A phenylalanine near the end of the last helix of rat S100-B, a calcium-binding protein, marks one edge of a largely hydrophobic site bordered by glutamates. The structures and outcomes described here are predictions from a model, and none has been checked in the laboratory.

Target: SELEKAMVALIDVFHQYSGREGDKHKLKKSELKELINNELSHFLEEIKEQEVVDKVMETLDEDGDGECDFQEFMAFVSMVTTACHEFFEHE

Starting design, an 87-residue minibinder: SPLRNLFDFLIDRGMYRSALREIQLLQLIIMLMPRRMPSEKRAYRRMLNIARESLIRVYRRAGGKYDYEVEERMNFLYELRRKVDAL

Predicted structure:
């Protein structure tokens, strides 16, 4: 189904970026930055400053290990989607 | 509003740390969303108002436990609001 295809796509994108360095199941700051800039460019402005990357990762990183796991990534995607939904419904 | 429903759900259940995290994610996303047109002010103001009201609810209910985090997010919200109002 379209829903199942979307869920698979989210999983695939996460692994494309988390699979680059170190722990292949978590996103490092650089991988998270690249994911946002490459895959969410129509929804979010490009992140150019390290301070912004640091803040985003700090907010997502519930465990405090400096990396973003799949559940934390999904929370981020959920909020991006919800914010966009709120934004466009009111226009 | 899905945002208000999410925040209310967490706050009603006493999950204040989770609510504060979701509110901060929203603020970060608003910071990163393009702000290109004055017509967009209303949508951004609505989302920021939801965040503000939810922060006030956490402050009132958490008995002082999260006062620093609430204040920090209120300061960030003010900065975002100023940028939105300048559109």
């Amino acid at each position: 189904s379209e829903l199942e295809k979307a869920m698979v796509a989210l999983i695939d994108v996460f692994h494309q970026y988390s699979g680059r360095e170190g722990d292949k199941h978590k996103l490092k700051k650089s991988e998270l930055k690249e994911l946002i800039n490459n895959e969410l460019s129509h929804f979010l402005e490009e992140i150019k400053e390290q301070e912004v990357v640091d803040k985003v990762m700090e907010t997502l990183d519930e465990d405090g290990d400096g990396e973003c796991d799949f559940q934390e990534f999904m929370a981020f995607v959920s909020m991006v989607t919800t914010a966009c939904h709120e934004f466009f419904e009111h226009e | 509003s899905p945002l208000r429903n999410l925040f209310d759900f967490l706050i009603d259940r006493g999950m204040y740390r989770s609510a504060l995290r979701e509110i901060q994610l929203l603020q970060l996303i608003i910071m990163l969303m393009p702000r290109r047109m004055p017509s967009e002010k209303r949508a951004y103001r609505r989302m920021l108002n939801i965040a503000r009201e939810s922060l006030i609810r956490v402050y009132r209910r958490a008995g002082g436990k999260y006062d620093y985090e609430v204040e920090e997010r209120m300061n960030f919200l003010y900065e975002l609001r100023r940028k939105v109002d300048a559109l």

Edited residues belong to the binder, and the partners they touch belong to the target. Each candidate is compared with the working design, the best so far, which changes only where stated.

Problem: Leu6 in the binder's first helix grazes Met79, and Glu40 in a loop rests on Phe87. What do L6G and E40Q do?

Solution: The modelled interface holds level. Gly6 has no steady partner, while Gln40 still meets Phe87, so that contact apparently needs no charge.

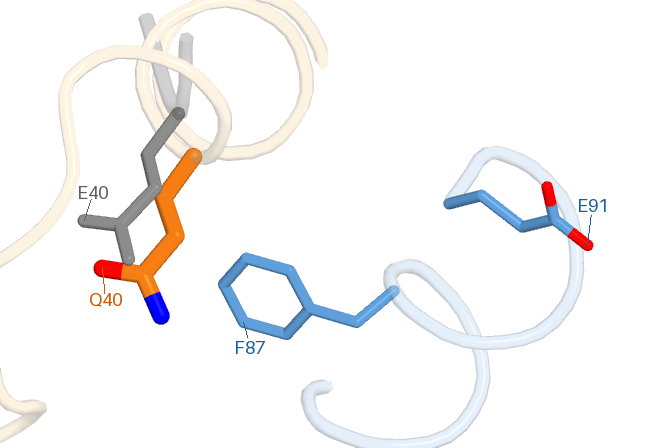
E40Q near Phe87 and Glu91, with the old side chain gray, the new one orange and target residues blue. In every panel, a dashed line is a polar contact in that particular model; the text counts only contacts that most of the models share.

Problem: In the second helix, Arg21 forms a salt bridge with Glu62, and Leu25 lies against Thr59 and Leu60. What follows from R21H and L25M?

Solution: Little changes overall. His21 hydrogen-bonds to Glu62, and flexible Met25 trades Thr59 for Ala75, Phe76 and Met79. Each seems a fair chemical substitute.

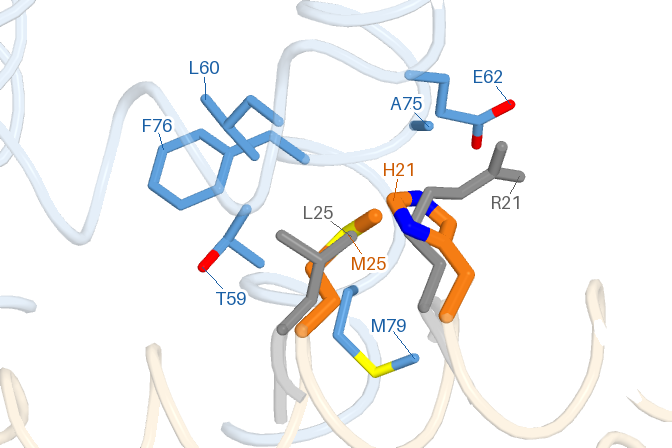
L25M and R21H with Thr59, Leu60, Glu62, Ala75, Phe76 and Met79.

Problem: Arg21 pairs with Glu62, and third-helix Met47 touches Ala83, Glu86 and Phe87. How do R21N and M47W fare?

Solution: The modelled interface deteriorates. Trp47 keeps those neighbors and hydrogen-bonds to Glu86, but short Asn21 hardly reaches Glu62. Lost reach or added bulk could be responsible.

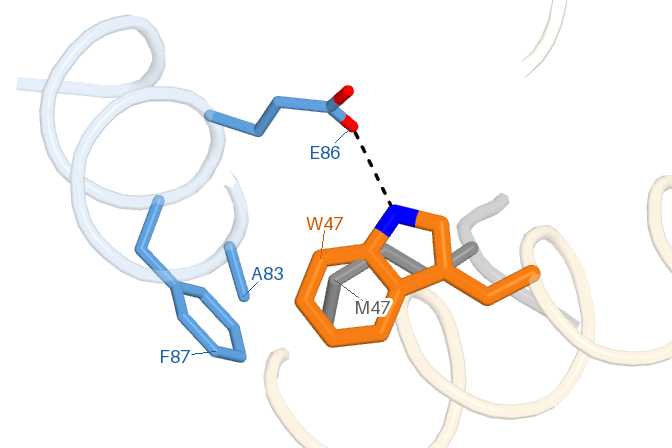
M47W beside Ala83, Glu86 and Phe87.

Problem: First-helix Leu3 sits against Met79, Thr82 and Glu86, and Leu25 against Thr59 and Leu60. What happens with L3F and L25Y?

Solution: This pair makes the modelled interface deteriorate. Phe3 exchanges Glu86 for Ala83, Tyr25 adds Ala75 and Met79, and binder Ser1 loses its hydrogen bond to Glu86. The rings may displace neighboring residues.

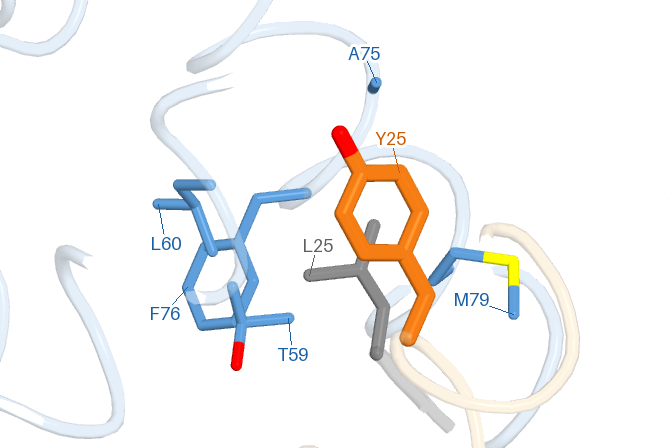
L25Y among Thr59, Leu60, Ala75, Phe76 and Met79.

Problem: In the second helix, Glu22 brushes Met79, while Ile29 nestles against Phe76, Met79 and Val80. What comes of E22Y and I29S?

Solution: The modelled interface deteriorates. Tyr22 settles on Met79, but Ser29 retains only Val80. A small polar side chain probably leaves this greasy patch underfilled.

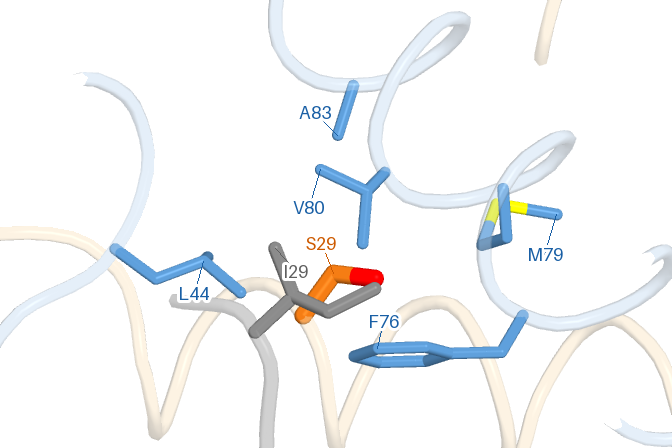
I29S with Leu44, Phe76, Met79, Val80 and Ala83.

Problem: Second-helix Leu26 contacts Met79, and third-helix Ala43 contacts Phe87. Do L26F and A43D make a difference?

Solution: The candidate roughly ties the working design. Phe26 spans Met79 and Phe87, whereas Asp43 scarcely meets Phe87. A gain and a loss may cancel.

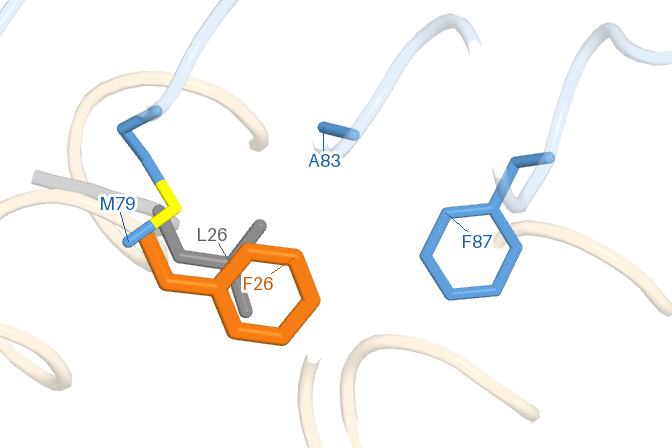
L26F near Met79, Ala83 and Phe87.

Problem: Leu3 touches Met79, Thr82 and Glu86, while loop residue Pro38 has no steady partner. What about L3F with P38A?

Solution: The modelled interface deteriorates sharply, and the binder cannot be placed with confidence. No contacts can be read. Bulk at position 3 or a loosened loop are both possible causes.

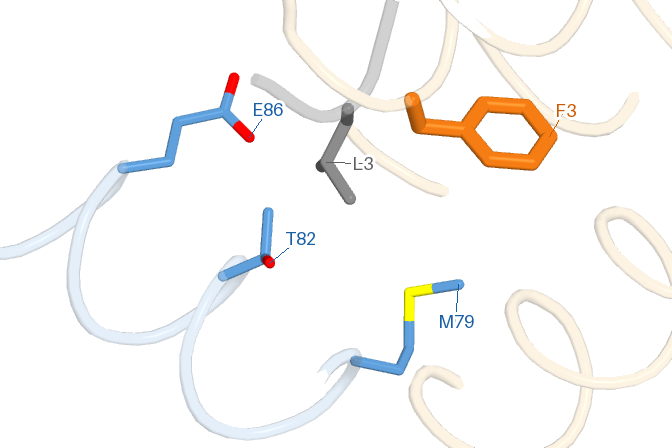
L3F with Met79, Thr82 and Glu86.

Problem: Leu3 and third-helix Arg46 both meet Glu86, the arginine through a salt bridge, and Arg46 also touches His90. Where do L3N and R46T lead?

Solution: A large deterioration of the modelled interface follows. Asn3 only skims Met79 and Glu86, and Thr46 loses contact. Giving up both hydrophobic packing and a charge pair likely unfastens this end.

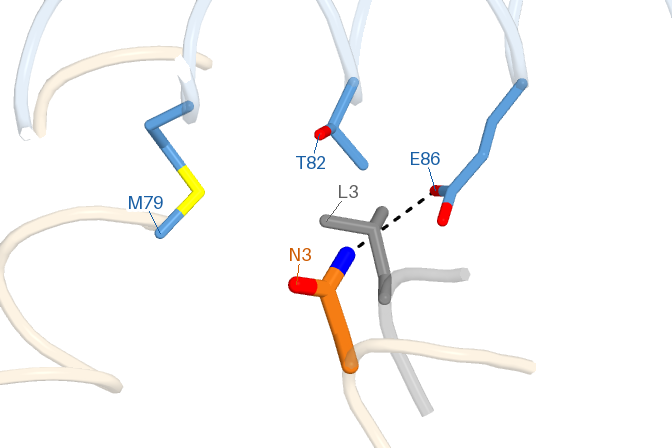
L3N beside Met79, Thr82 and Glu86.

Problem: Glu40 rests on Phe87, and third-helix Arg45 makes no lasting contact. What do E40Q and R45Q bring?

Solution: The modelled interface improves, and this candidate becomes the working design. Gln40 keeps Phe87, and Gln45 stays unengaged. Nearby, binder Arg35 reaches Glu45, and binder Arg36 meets His42 and the Ser41 backbone. The effect looks indirect, and since E40Q gave no gain alongside L6G, it may need R45Q.

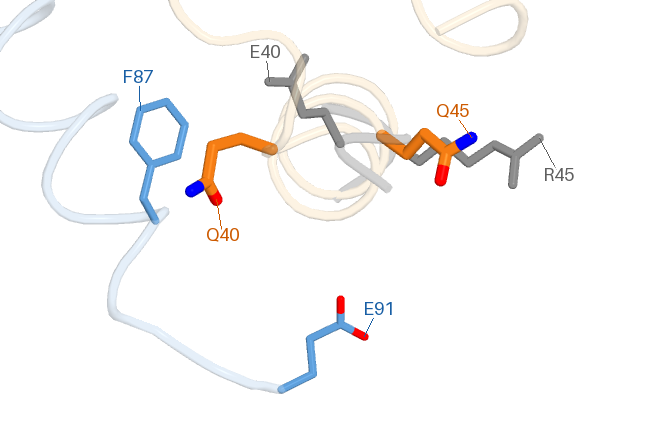
E40Q and R45Q, with Phe87 and Glu91.

Problem: Leu26 lies on Met79, and Gln40 on Phe87. How does the design respond to L26R and Q40S?

Solution: The modelled interface deteriorates severely. Both new residues keep their partners, but binder Leu3 leaves Met79 and Thr82. A charge beside hydrophobic Met79 is a plausible cause, though the serine may contribute.

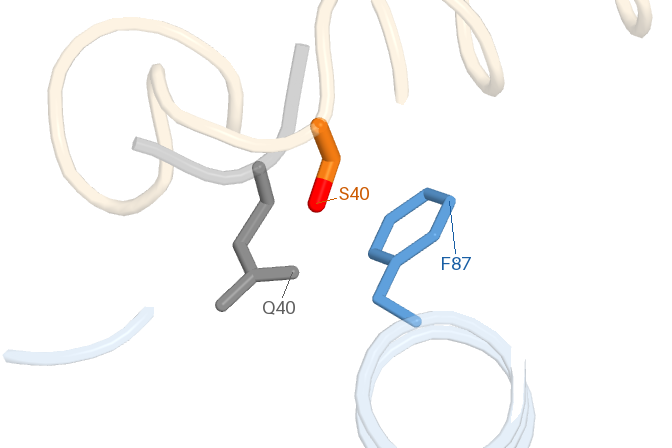
Q40S next to Phe87.

Problem: Arg35, late in the second helix, forms a salt bridge with Glu45, and loop residue Met37 touches Phe43 and Phe87. What results from R35W and M37E?

Solution: Here the modelled interface deteriorates. Trp35 barely reaches Glu45, Glu37 disengages, and binder Arg36 lets go of Ser41, His42 and Phe43. Tryptophan cannot replace the charge pair, and glutamate probably suits the aromatic rings poorly.

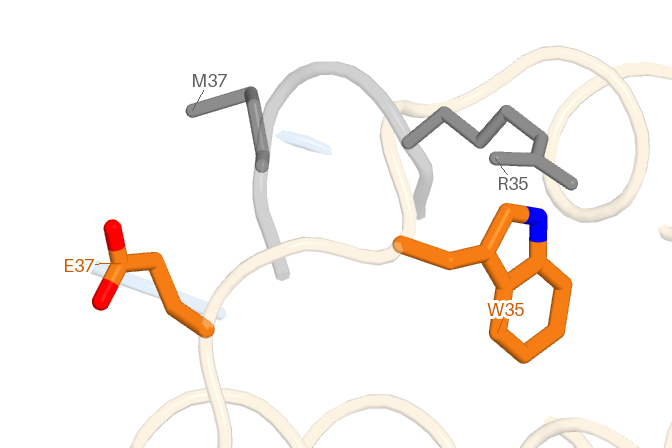
M37E and R35W, with the old binder laid onto the new pose and no target residue close enough to draw.

Problem: Arg21 pairs with Glu62, and Gln40 leans on Phe87. What is the effect of R21Q and Q40V?

Solution: The modelled interface deteriorates greatly. Gln21 still touches Glu62 and hydrogen-bonds to the Thr59 backbone, and Val40 still touches Phe87. The salt bridge is gone, but the contacts hardly explain so large a drop.

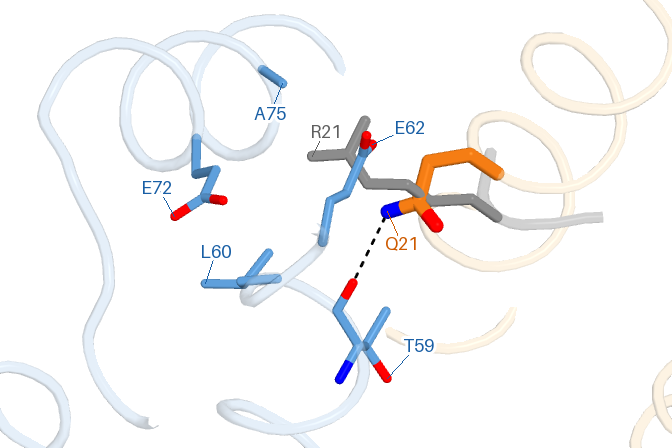
R21Q with Thr59, Leu60, Glu62, Glu72 and Ala75.

Problem: In the first helix, Pro2 lightly touches Thr82, His85 and Glu86, and Leu6 grazes Met79. What do P2V and L6G produce?

Solution: The modelled interface improves, so both edits join the working design. Val2 packs against Thr82, Gly6 has no steady partner, and binder Glu22 settles on Met79. Removing the leucine may make room, although L6G brought no gain in its earlier pairing.

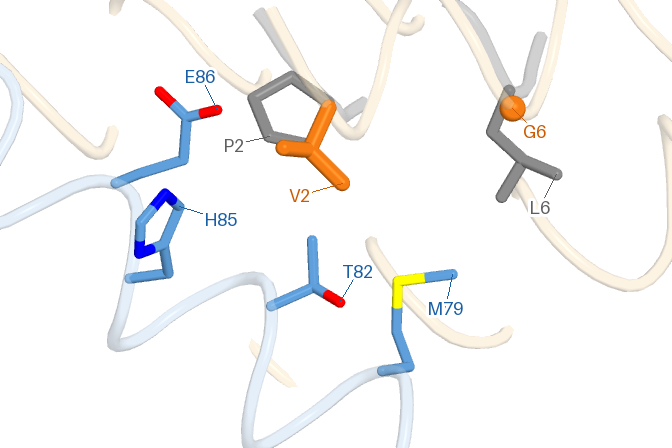
P2V and L6G near Met79, Thr82, His85 and Glu86.

Problem: Leu3 covers Met79, Thr82 and Glu86, while Met37 meets Phe43 and Phe87. How do L3D and M37Q turn out?

Solution: The modelled interface suffers a steep deterioration. Neither new residue holds a contact. Both spots seem to prefer nonpolar side chains, and Asp3 may also be repelled by Glu86.

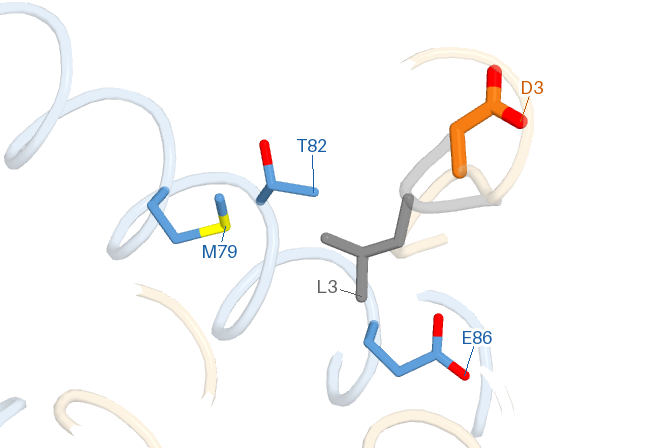
L3D with Met79, Thr82 and Glu86.

Problem: First-helix Phe9 and Arg13 have no steady target partners. What happens with F9Y and R13N?

Solution: The modelled interface is essentially unchanged. Both positions remain out of contact, which probably explains the tolerance. A new salt bridge from binder Arg46 to Glu91 brings no clear benefit.

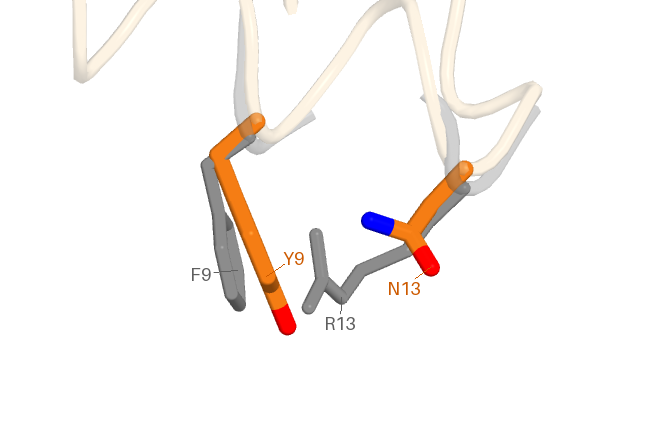
F9Y and R13N, with no target residue close enough to draw.

Problem: Neither Arg13 nor second-helix Gln27 steadily touches the target. What follows from R13N and Q27A?

Solution: The modelled interface deteriorates. The new residues make no contacts either, yet binder Arg35 slips from Glu45 and binder Arg36 from the Ser41 backbone. R13N was tolerated before, so suspicion falls on Q27A or the combination, presumably acting indirectly.

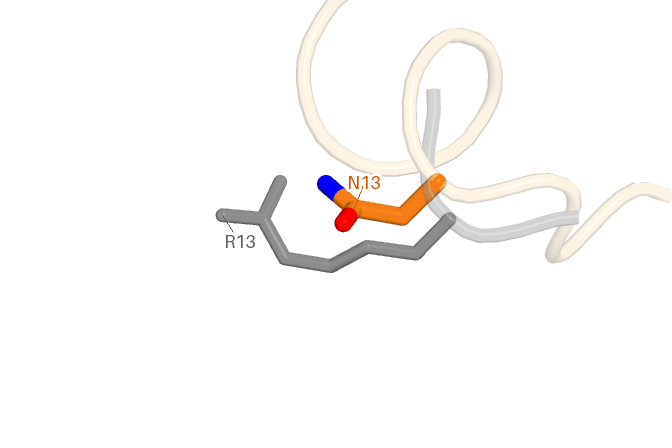
R13N, with no target residue close enough to draw.

Problem: Asn5 in the first helix and Pro34 in the second now lack steady partners. What do N5P and P34R do?

Solution: An improvement in the modelled interface makes this the working design. Neither new residue engages the target, but binder Leu25 gains Phe76, and binder Arg42 and Arg46 form salt bridges with Glu91. Changing where the prolines sit may adjust how the helices lie.

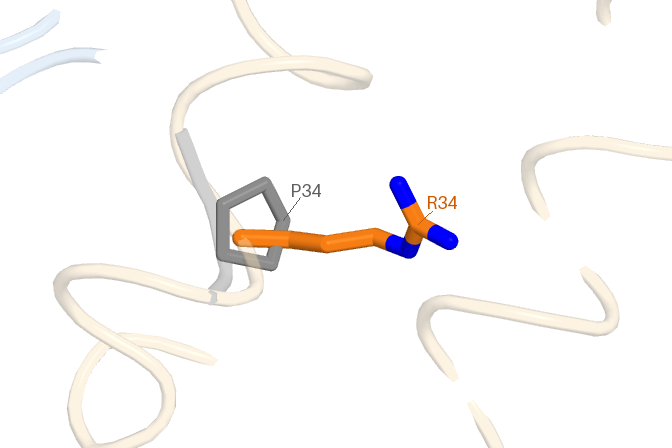
P34R, with no target residue close enough to draw.

Problem: Arg21 touches Glu62, and second-helix Leu28 lies across Lys55, Val56 and Thr59. What comes of R21M and L28R?

Solution: The modelled interface deteriorates. Met21 keeps Glu62, but Arg28 loses Val56 and Thr59 and sits close to positively charged Lys55. Repulsion and lost packing are the likely costs.

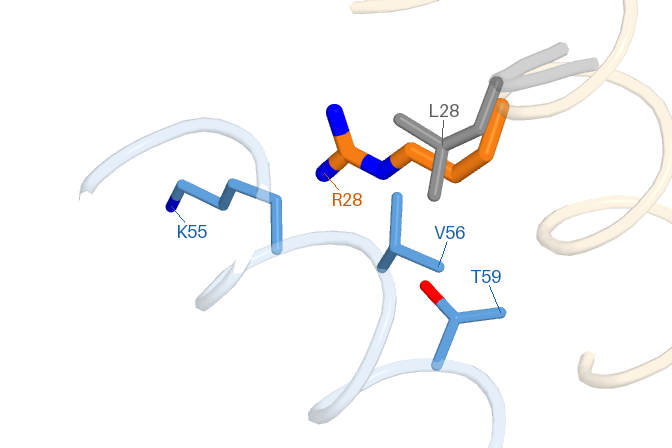
L28R beside Lys55, Val56 and Thr59.

The best design overall carries P2V, N5P, L6G, P34R, E40Q and R45Q. Its modelled interface is confidently predicted and greatly improved over the start.

Final design: SVLRPGFDFLIDRGMYRSALREIQLLQLIIMLMRRRMPSQKRAYQRMLNIARESLIRVYRRAGGKYDYEVEERMNFLYELRRKVDAL

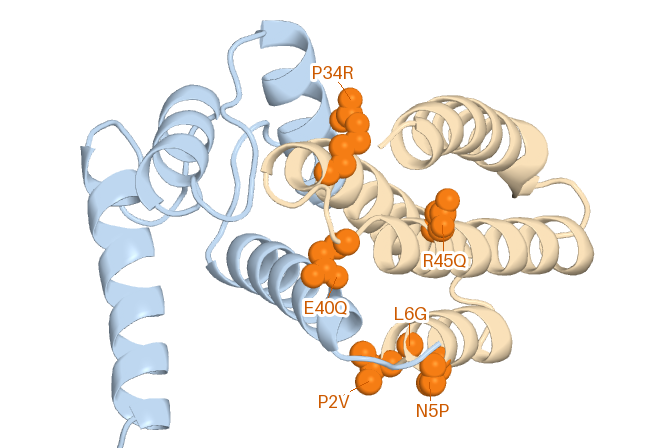
The final complex, with the target pale blue, the binder pale orange and side chains that differ from the start as orange spheres.

The predictions favor a hydrophobic second helix, with binder Leu25, Leu26, Leu28, Ile29 and Leu32 covering the target's Leu44, Ile47, Val56, Leu60, Phe76, Met79 and Val80. They also favor leucine at binder position 3 against Met79 and Thr82, and methionines at 33 and 37 against Phe43 and Phe87. Around the rim, binder arginines suit the acidic residues: Arg21 beside Glu62, Arg35 with Glu45, Arg42 with Glu91, and Arg46 with Glu86 and Glu91. Binder Arg36 holds the target's loop around Ser41.

Because the edits came in pairs, individual blame is uncertain. Still, the predictions favor keeping polar or charged side chains out of binder positions 3, 26, 28, 29 and 37, avoiding phenylalanine at 3, and retaining glutamine at 40 over serine or valine. The modelled gains came from edits at or beyond the edge of the interface that left its hydrophobic core in place.